The target was an SLH domain-containing protein from Bacillota.

Target sequence: MTREQMAVLLYRYAGYQMADTIDRAPLDSFPDSSKVSDWAYEAMSWAVAQGILTGSANGTVIMLNPTGSATRAELATVLMRYQER

Starting antibody Fv, with the heavy chain (HC) and light chain (LC) each numbered sequentially: VH: DVQLQESGPSLVKPSQTLSLTCSVTGDSVSRKYWSWIRKFPGNRLEYMGYVNLSGSPSYNPSLKSRISITRDTSKNQYYLDLNSVTTEDTATYYCANYAPFYWGQGTLVTVSA VL: DIVLTQSPATLSVTPGNSVSLSCRASQSVRRFLHWYQQKSHESPRLLIKYGTELDSGIPSRFRGRGRGTRFRLSINSVETEDFGMYFCQQSFKSPHTFGGGTKLEIK

Backbone model:
Amino acid sequence: MTREQMAVLLYRYAGYQMADTIDRAPLDSFPDSSKVSDWAYEAMSWAVAQGILTGSANGTVIMLNPTGSATRAELATVLMRYQER
Amino acid sequence: DVQLQESGPSLVKPSQTLSLTCSVTGDSVSRKYWSWIRKFPGNRLEYMGYVNLSGSPSYNPSLKSRISITRDTSKNQYYLDLNSVTTEDTATYYCANYAPFYWGQGTLVTVSA
Amino acid sequence: DIVLTQSPATLSVTPGNSVSLSCRASQSVRRFLHWYQQKSHESPRLLIKYGTELDSGIPSRFRGRGRGTRFRLSINSVETEDFGMYFCQQSFKSPHTFGGGTKLEIK
């Protein structure tokens, strides 16, 4: 499962629970934002705005890494951040 | 039921600093991206900038040398400082969320000698 | 900056008729185009988000269409409460930008 797929699943889950899914954050400040699929862009922007999904460091640059694999540990971290909201 | 309320002076003299406060109720100022927008006479809207979840700001390049957006999590407020104002900074100033999908009531600031 | 061009600047309409407002972006904003209504002495009110999504509490006579660079806001059977200013706004690329507005007025 990619990081952008994980964001879409959480976004859909939040919508199912009637949670607020209105906020968005800038993705264009991330150098790899062009790699975000059209179908995932809204969910990624929401997840960043909620603080659920943070960028990953690549040297001094923070990346979205949307096509990167989401690990079991990463999914657990993201779910924990979501539940703390 | 997030509510945003602008406060500050309605009249500022040229060359002074325009300082506004946004009071946030119904959510923590640290949980969302928050922004300032202004509407000039003649219905032109300008997105001035925002603060992110960690309190770091981003500014419209047209204002970068003059603008400061900061926050105070203990008061649940965030602030606009606009330096060296001119009569062209006369506008209604709004606080809002990042998008901005929901807005405060707005406050008219007139810059006049 | 992404320039949003709204047309027409003013639209005069008799209540009960339908209208369509245009917003054109200088480059693609994907679906990150939103529509607001602003009446005199009021804050902007969100109508449509992400090109087509009706905001909660907005009457179904409002409809948004488009993606990329070309967007439209339609109002079926305009009511007297609908007169005022309409703005489009993009949130795809910083800085966010607004259109110049369309004034909807009674004919």

All structures and effects on binding were computed predictions, not measurements.

## Step 1: HC 98

The first mutation put valine in place of HC Tyr98, which lay against target Arg24, Ala25 and Pro26. Predicted affinity was lower, and the starting design remained the running best. The variant could not be placed reliably on the target, perhaps because valine covered too little of that loop.

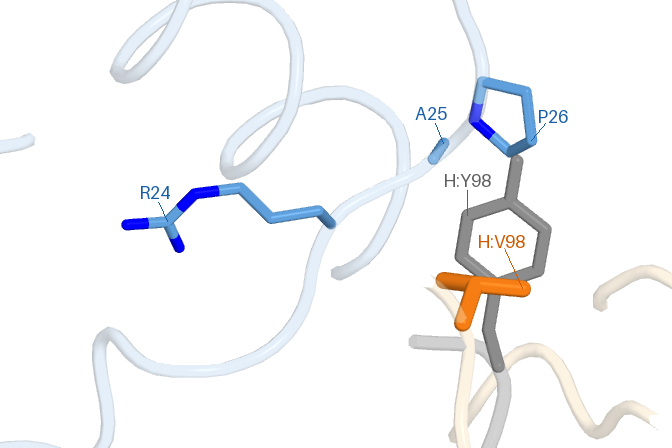
Valine in place of HC Tyr98 near target Arg24, Ala25 and Pro26, with the old side chain gray, the new orange and the target blue. Each close-up shows one of several predicted models, with close polar atoms joined by dashes; only those that persist from model to model count as bonds in the text.

## Step 2: HC 32, 98 and 101, LC 94

Valine in place of HC Tyr98 was tried again, with arginine in place of HC Lys32, tryptophan in place of HC Phe101 and threonine in place of LC Ser94. On the target, the lysine had formed a salt bridge with Asp23, the phenylalanine had touched Ile22, and the serine's backbone had hydrogen-bonded to Asp28.

The combination was superior by the score and became the running best. Arginine bridged both target Asp20 and Asp23, while threonine added a side-chain bond to target Asp28 and packing against it and Pro26. Valine touched only target Pro26, tryptophan had no consistent partner, and HC Asn97 lost its bond to target Asp23. Arginine and threonine plausibly drove the gain, though neither was tested alone.

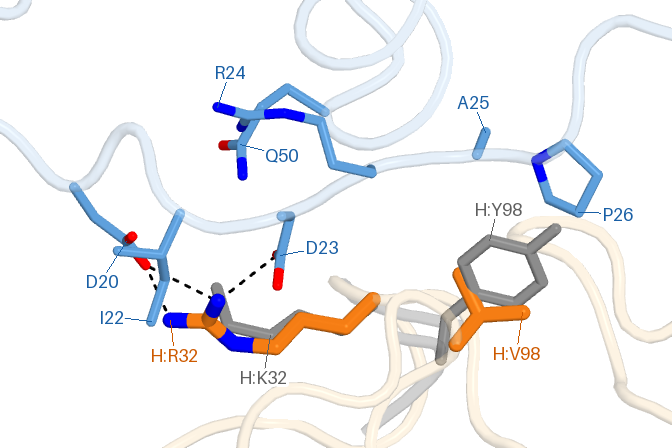
Arginine in place of HC Lys32 and valine in place of HC Tyr98, near target Asp20, Asp23 and Pro26.

## Step 3: HC 32

Asparagine went in place of HC Arg32, the partner of target Asp20 and Asp23. Predicted affinity was much lower, so arginine stayed. No trustworthy complex emerged, but a short, neutral amide cannot form salt bridges, which suggested that this acidic patch needed a long, positive side chain.

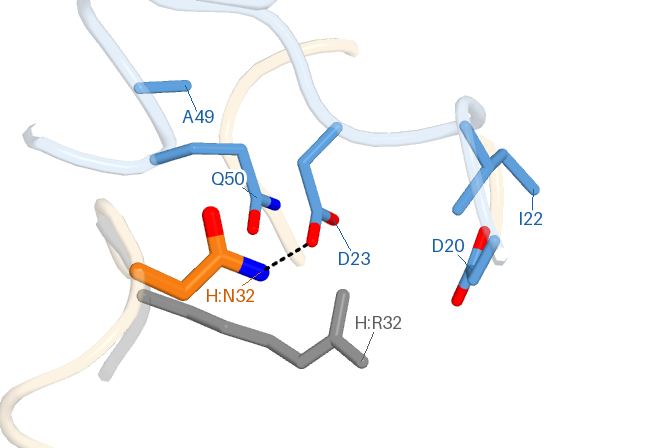
Asparagine in place of HC Arg32, near target Asp20 and Asp23.

## Step 4: HC 102

This step put isoleucine in place of HC Tyr102, which rested on target Ile22. The mutation was expected to enhance affinity and was kept. Isoleucine held the same contact, and HC Arg31 now touched target Arg85. A compact aliphatic group may have fitted target Ile22 better than a ring.

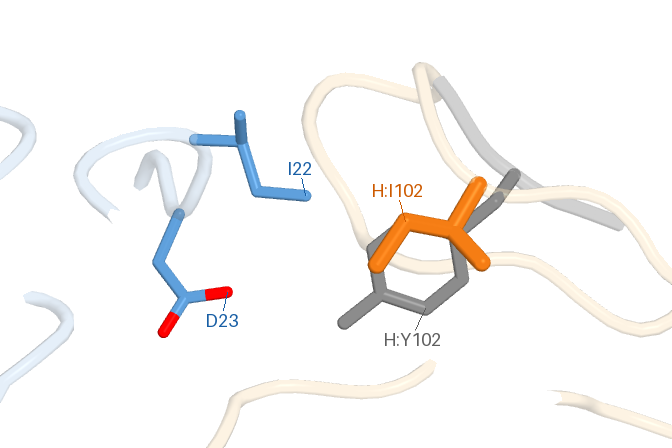
Isoleucine in place of HC Tyr102, near target Ile22 and Asp23.

## Step 5: HC 50, LC 30

Arginine went in place of HC Tyr50, which contacted target Pro26, and lysine in place of LC Arg30, which paired with target Asp38 and hydrogen-bonded to the target's Val36 backbone. Far inferior by the score, the pair was dropped. The binding arrangement was uncertain. Either losing a ring beside proline or losing arginine's forked hydrogen-bonding group could have been responsible.

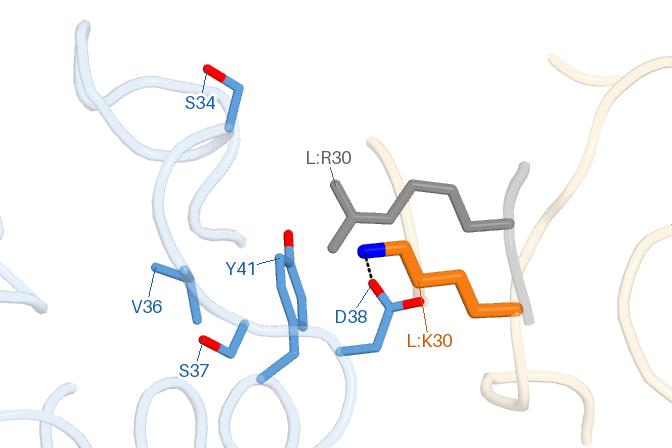
Lysine in place of LC Arg30, near target Val36 and Asp38.

## Step 6: HC 98, LC 94

Two reversions put tyrosine in place of HC Val98, which touched target Pro26, and serine in place of LC Thr94, which touched target Pro26 and Asp28. Predicted affinity was lower, and the running best stood. Tyrosine regained its broad contact, while serine kept the hydrogen bonds but lost the packing. Since tyrosine had beaten valine in step 1, the missing threonine methyl was the likelier cause.

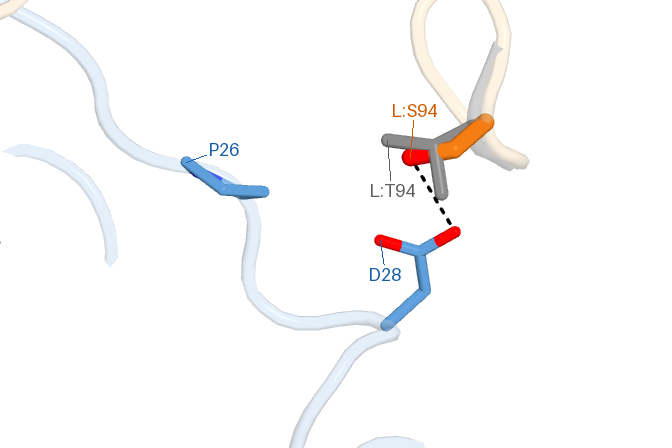
Serine in place of LC Thr94, near target Pro26 and Asp28.

## Step 7: LC 32

Methionine was tried in place of LC Phe32, which leaned on target Tyr41. With higher predicted affinity, this became the running best. Methionine touched the same ring, and LC Lys49 gained a salt bridge to target Glu42. The flexible side chain may have let the surfaces settle together more closely.

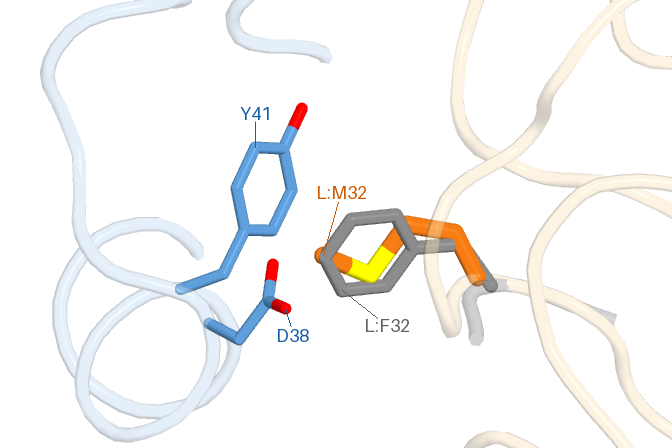
Methionine in place of LC Phe32, near target Asp38 and Tyr41.

## Step 8: HC 30

Threonine went in place of HC Ser30, which had no lasting contact with the target. Predicted affinity was essentially unchanged, and serine was retained. Threonine found no partner either, so its extra methyl presumably had little to act on.

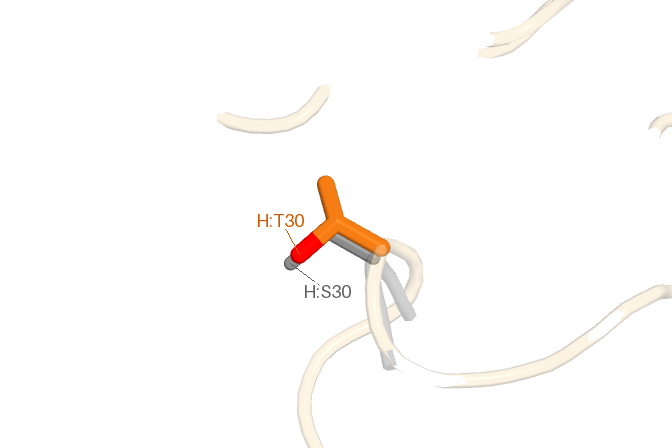
Threonine in place of HC Ser30, with no target residue near enough to draw.

## Step 9: HC 31 and 33

This step put lysine in place of HC Arg31, which touched target Arg85, and threonine in place of HC Tyr33, which spanned target Ala25, Pro26 and Ala49. The mutations were expected to reduce affinity sharply, and neither was kept. The model gave no dependable placement. Threonine was probably too small for that nonpolar patch, although lysine may have contributed.

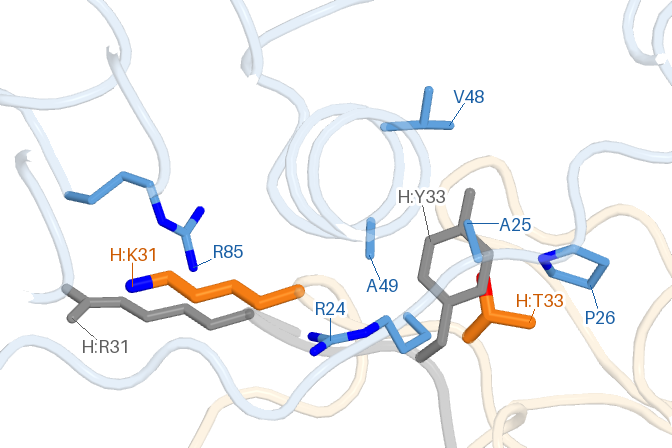
Threonine in place of HC Tyr33 and lysine in place of HC Arg31, near target Ala25, Pro26, Ala49 and Arg85.

## Step 10: HC 102

Tryptophan went in place of HC Ile102, the neighbor of target Ile22. The variant was inferior by the score, so isoleucine remained. Tryptophan still reached that neighbor, but HC Asn97 lost a hydrogen bond to the target's Ile22 backbone, and the LC Lys49 salt bridge disappeared. As in step 4, a bulky ring seemed to fit less well.

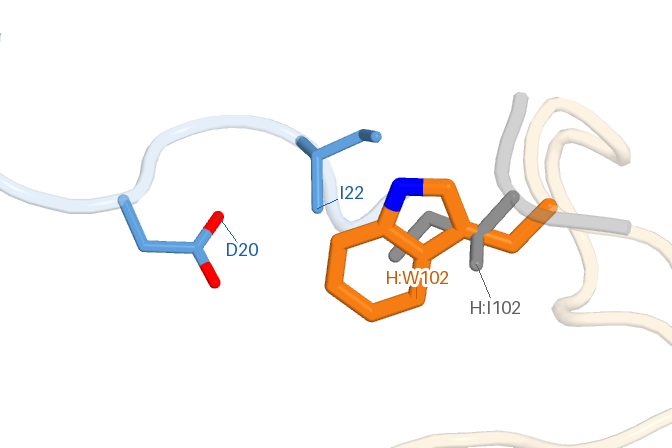
Tryptophan in place of HC Ile102, near target Asp20 and Ile22.

## Step 11: HC 53, LC 50, 93 and 94

Glutamate went in place of HC Leu53, which touched target Gln50, and aspartate in place of LC Tyr50, which bonded to target Arg24 and lay against Glu42. With them came arginine in place of LC Lys93, which grazed target Asp28, and valine in place of LC Thr94, which held target Pro26 and Asp28.

Predicted affinity was far lower, and the set was discarded. Glutamate made no stable contact, and aspartate bridged target Arg24 but sat near the like-charged Glu42. Arginine packed against target Asp28, to which valine kept only a backbone bond. Contacts at HC Asn97, HC Ile102 and LC Lys49 were also lost. Charge repulsion and the missing threonine hydroxyl were both plausible causes.

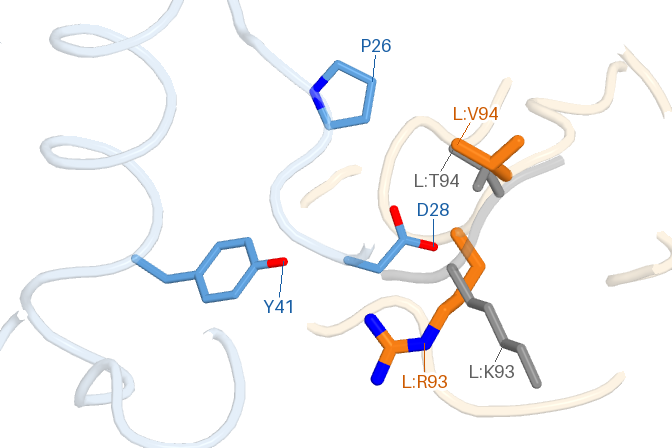
Valine in place of LC Thr94 and arginine in place of LC Lys93, near target Pro26 and Asp28.

## Step 12: HC 53 and 102, LC 30 and 93

The HC received glutamine in place of Leu53 and methionine in place of Ile102, which had touched target Gln50 and Ile22 respectively. The LC received isoleucine in place of Arg30, the partner of target Val36 and Asp38, and asparagine in place of Lys93, which brushed target Asp28.

This variant was far inferior by the score and was set aside. Glutamine bonded to the target's Ala49 backbone, while methionine and asparagine preserved the old contacts. Isoleucine only packed against target Asp38 and Tyr41. LC Arg31 took over the salt bridge to target Glu42 from LC Lys49, and HC Asn97 lost its bond. Losing the polar contacts of LC Arg30 was a likely, but not isolated, cause.

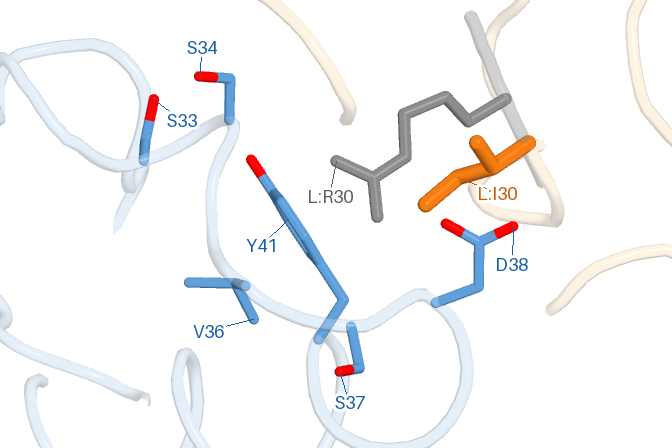
Isoleucine in place of LC Arg30, near target Val36, Asp38 and Tyr41.

## Step 13: HC 33, 50 and 102, LC 50

Leucine went in place of HC Tyr33 and arginine in place of HC Tyr50, both beside target Pro26. Valine went in place of HC Ile102, on target Ile22, and tryptophan in place of LC Tyr50, at target Arg24 and Glu42. Predicted affinity was much lower, leaving the running best unchanged. No reliable complex was obtained. Both HC tyrosines had also been replaced in earlier steep declines, hinting that their rings mattered.

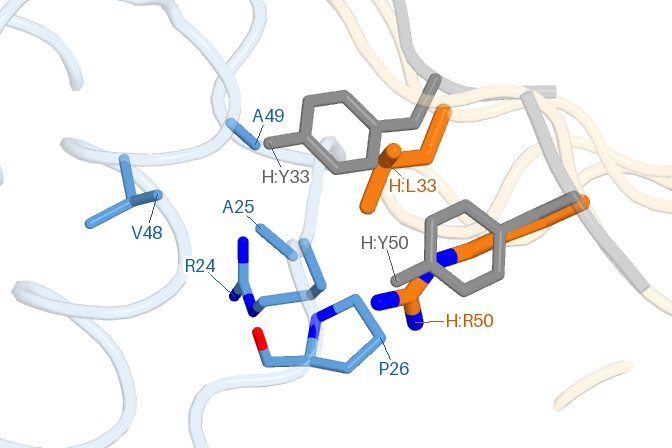
Leucine in place of HC Tyr33 and arginine in place of HC Tyr50, overlaid on the earlier design's pose near target Ala25, Pro26 and Ala49.

## Step 14: HC 98 and 99, LC 30 and 32

The HC took tyrosine in place of Val98 and glycine in place of Ala99, which had touched target Pro26 and Arg24 respectively. The LC took lysine in place of Arg30, at target Val36 and Asp38, and phenylalanine in place of Met32, at target Tyr41.

Together these were expected to reduce affinity greatly, and none was carried forward. Both rings resumed their earlier contacts, but glycine lost target Arg24. Lysine kept the salt bridge without the backbone bond, and the HC Asn97 and LC Lys49 contacts vanished. Charge alone may have been insufficient at LC 30, though the other mutations could share the blame.

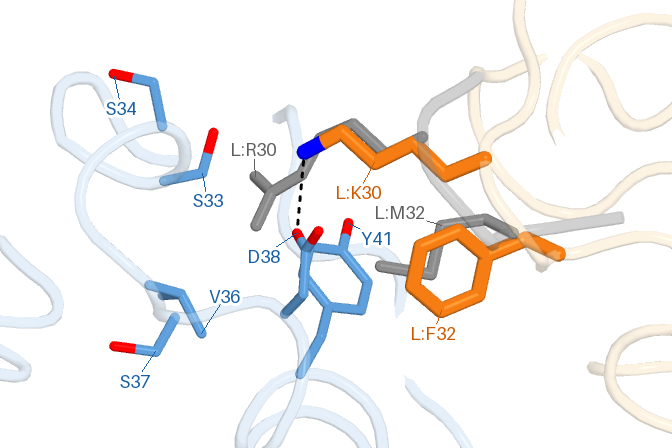
Lysine in place of LC Arg30 and phenylalanine in place of LC Met32, near target Val36, Asp38 and Tyr41.

## Step 15: LC 92 and 96

Tyrosine went in place of LC Phe92, which skimmed target Asp28 and Tyr41, and tryptophan in place of LC His96, which scarcely reached target Pro26. Predicted affinity was higher, and both were kept. Tyrosine lay against target Tyr41 and tryptophan covered target Ala25 and Pro26, while HC Tyr33 and HC Val98 lost contact with that proline. The larger side chains probably filled loosely packed space, though their separate contributions were unknown.

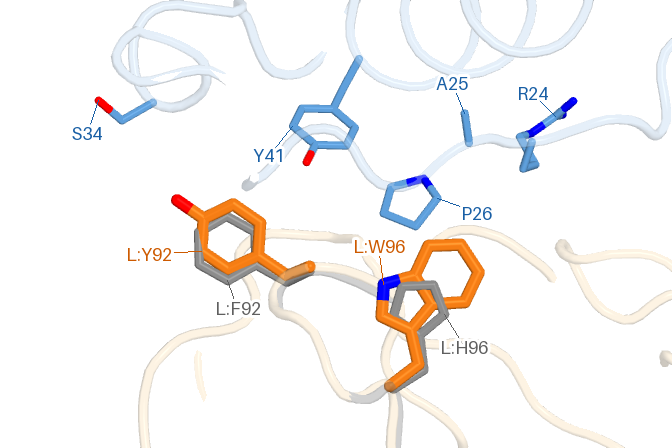
Tyrosine in place of LC Phe92 and tryptophan in place of LC His96, near target Ala25, Pro26 and Tyr41.

## What the predictions favored

The step 15 design was the overall best, with far higher predicted affinity than the start. It carried the new residues HC Arg32, Val98, Trp101 and Ile102, and LC Met32, Tyr92, Thr94 and Trp96.

Final sequence: VH: DVQLQESGPSLVKPSQTLSLTCSVTGDSVSRRYWSWIRKFPGNRLEYMGYVNLSGSPSYNPSLKSRISITRDTSKNQYYLDLNSVTTEDTATYYCANVAPWIWGQGTLVTVSA VL: DIVLTQSPATLSVTPGNSVSLSCRASQSVRRMLHWYQQKSHESPRLLIKYGTELDSGIPSRFRGRGRGTRFRLSINSVETEDFGMYFCQQSYKTPWTFGGGTKLEIK

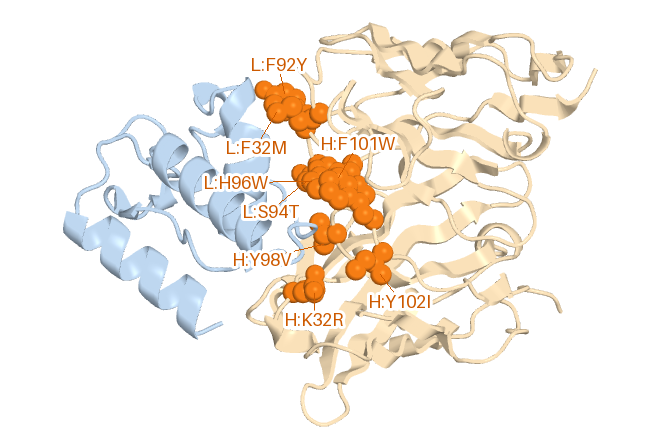
The final complex, with the target pale blue, the binder pale orange and the side chains differing from the start as orange spheres.

The predictions favored arginine facing the target's aspartates: HC 32 for Asp20 and Asp23, and, on less direct evidence, LC 30 for Asp38. They favored aromatic rings at HC 33, HC 50 and LC 96 around target Ala25 and Pro26, and threonine at LC 94 to both pack and hydrogen-bond at target Asp28. Target Ile22 was best served by isoleucine at HC 102, with HC Trp101 also touching it in the final model, and target Tyr41 by flexible methionine at LC 32 beside LC Tyr92.

They disfavored a short, neutral residue at HC 32 and bulky rings at HC 102. Combined mutations also argued, less firmly, against removing the HC 33 and 50 rings or placing an acid at LC 50 beside target Glu42.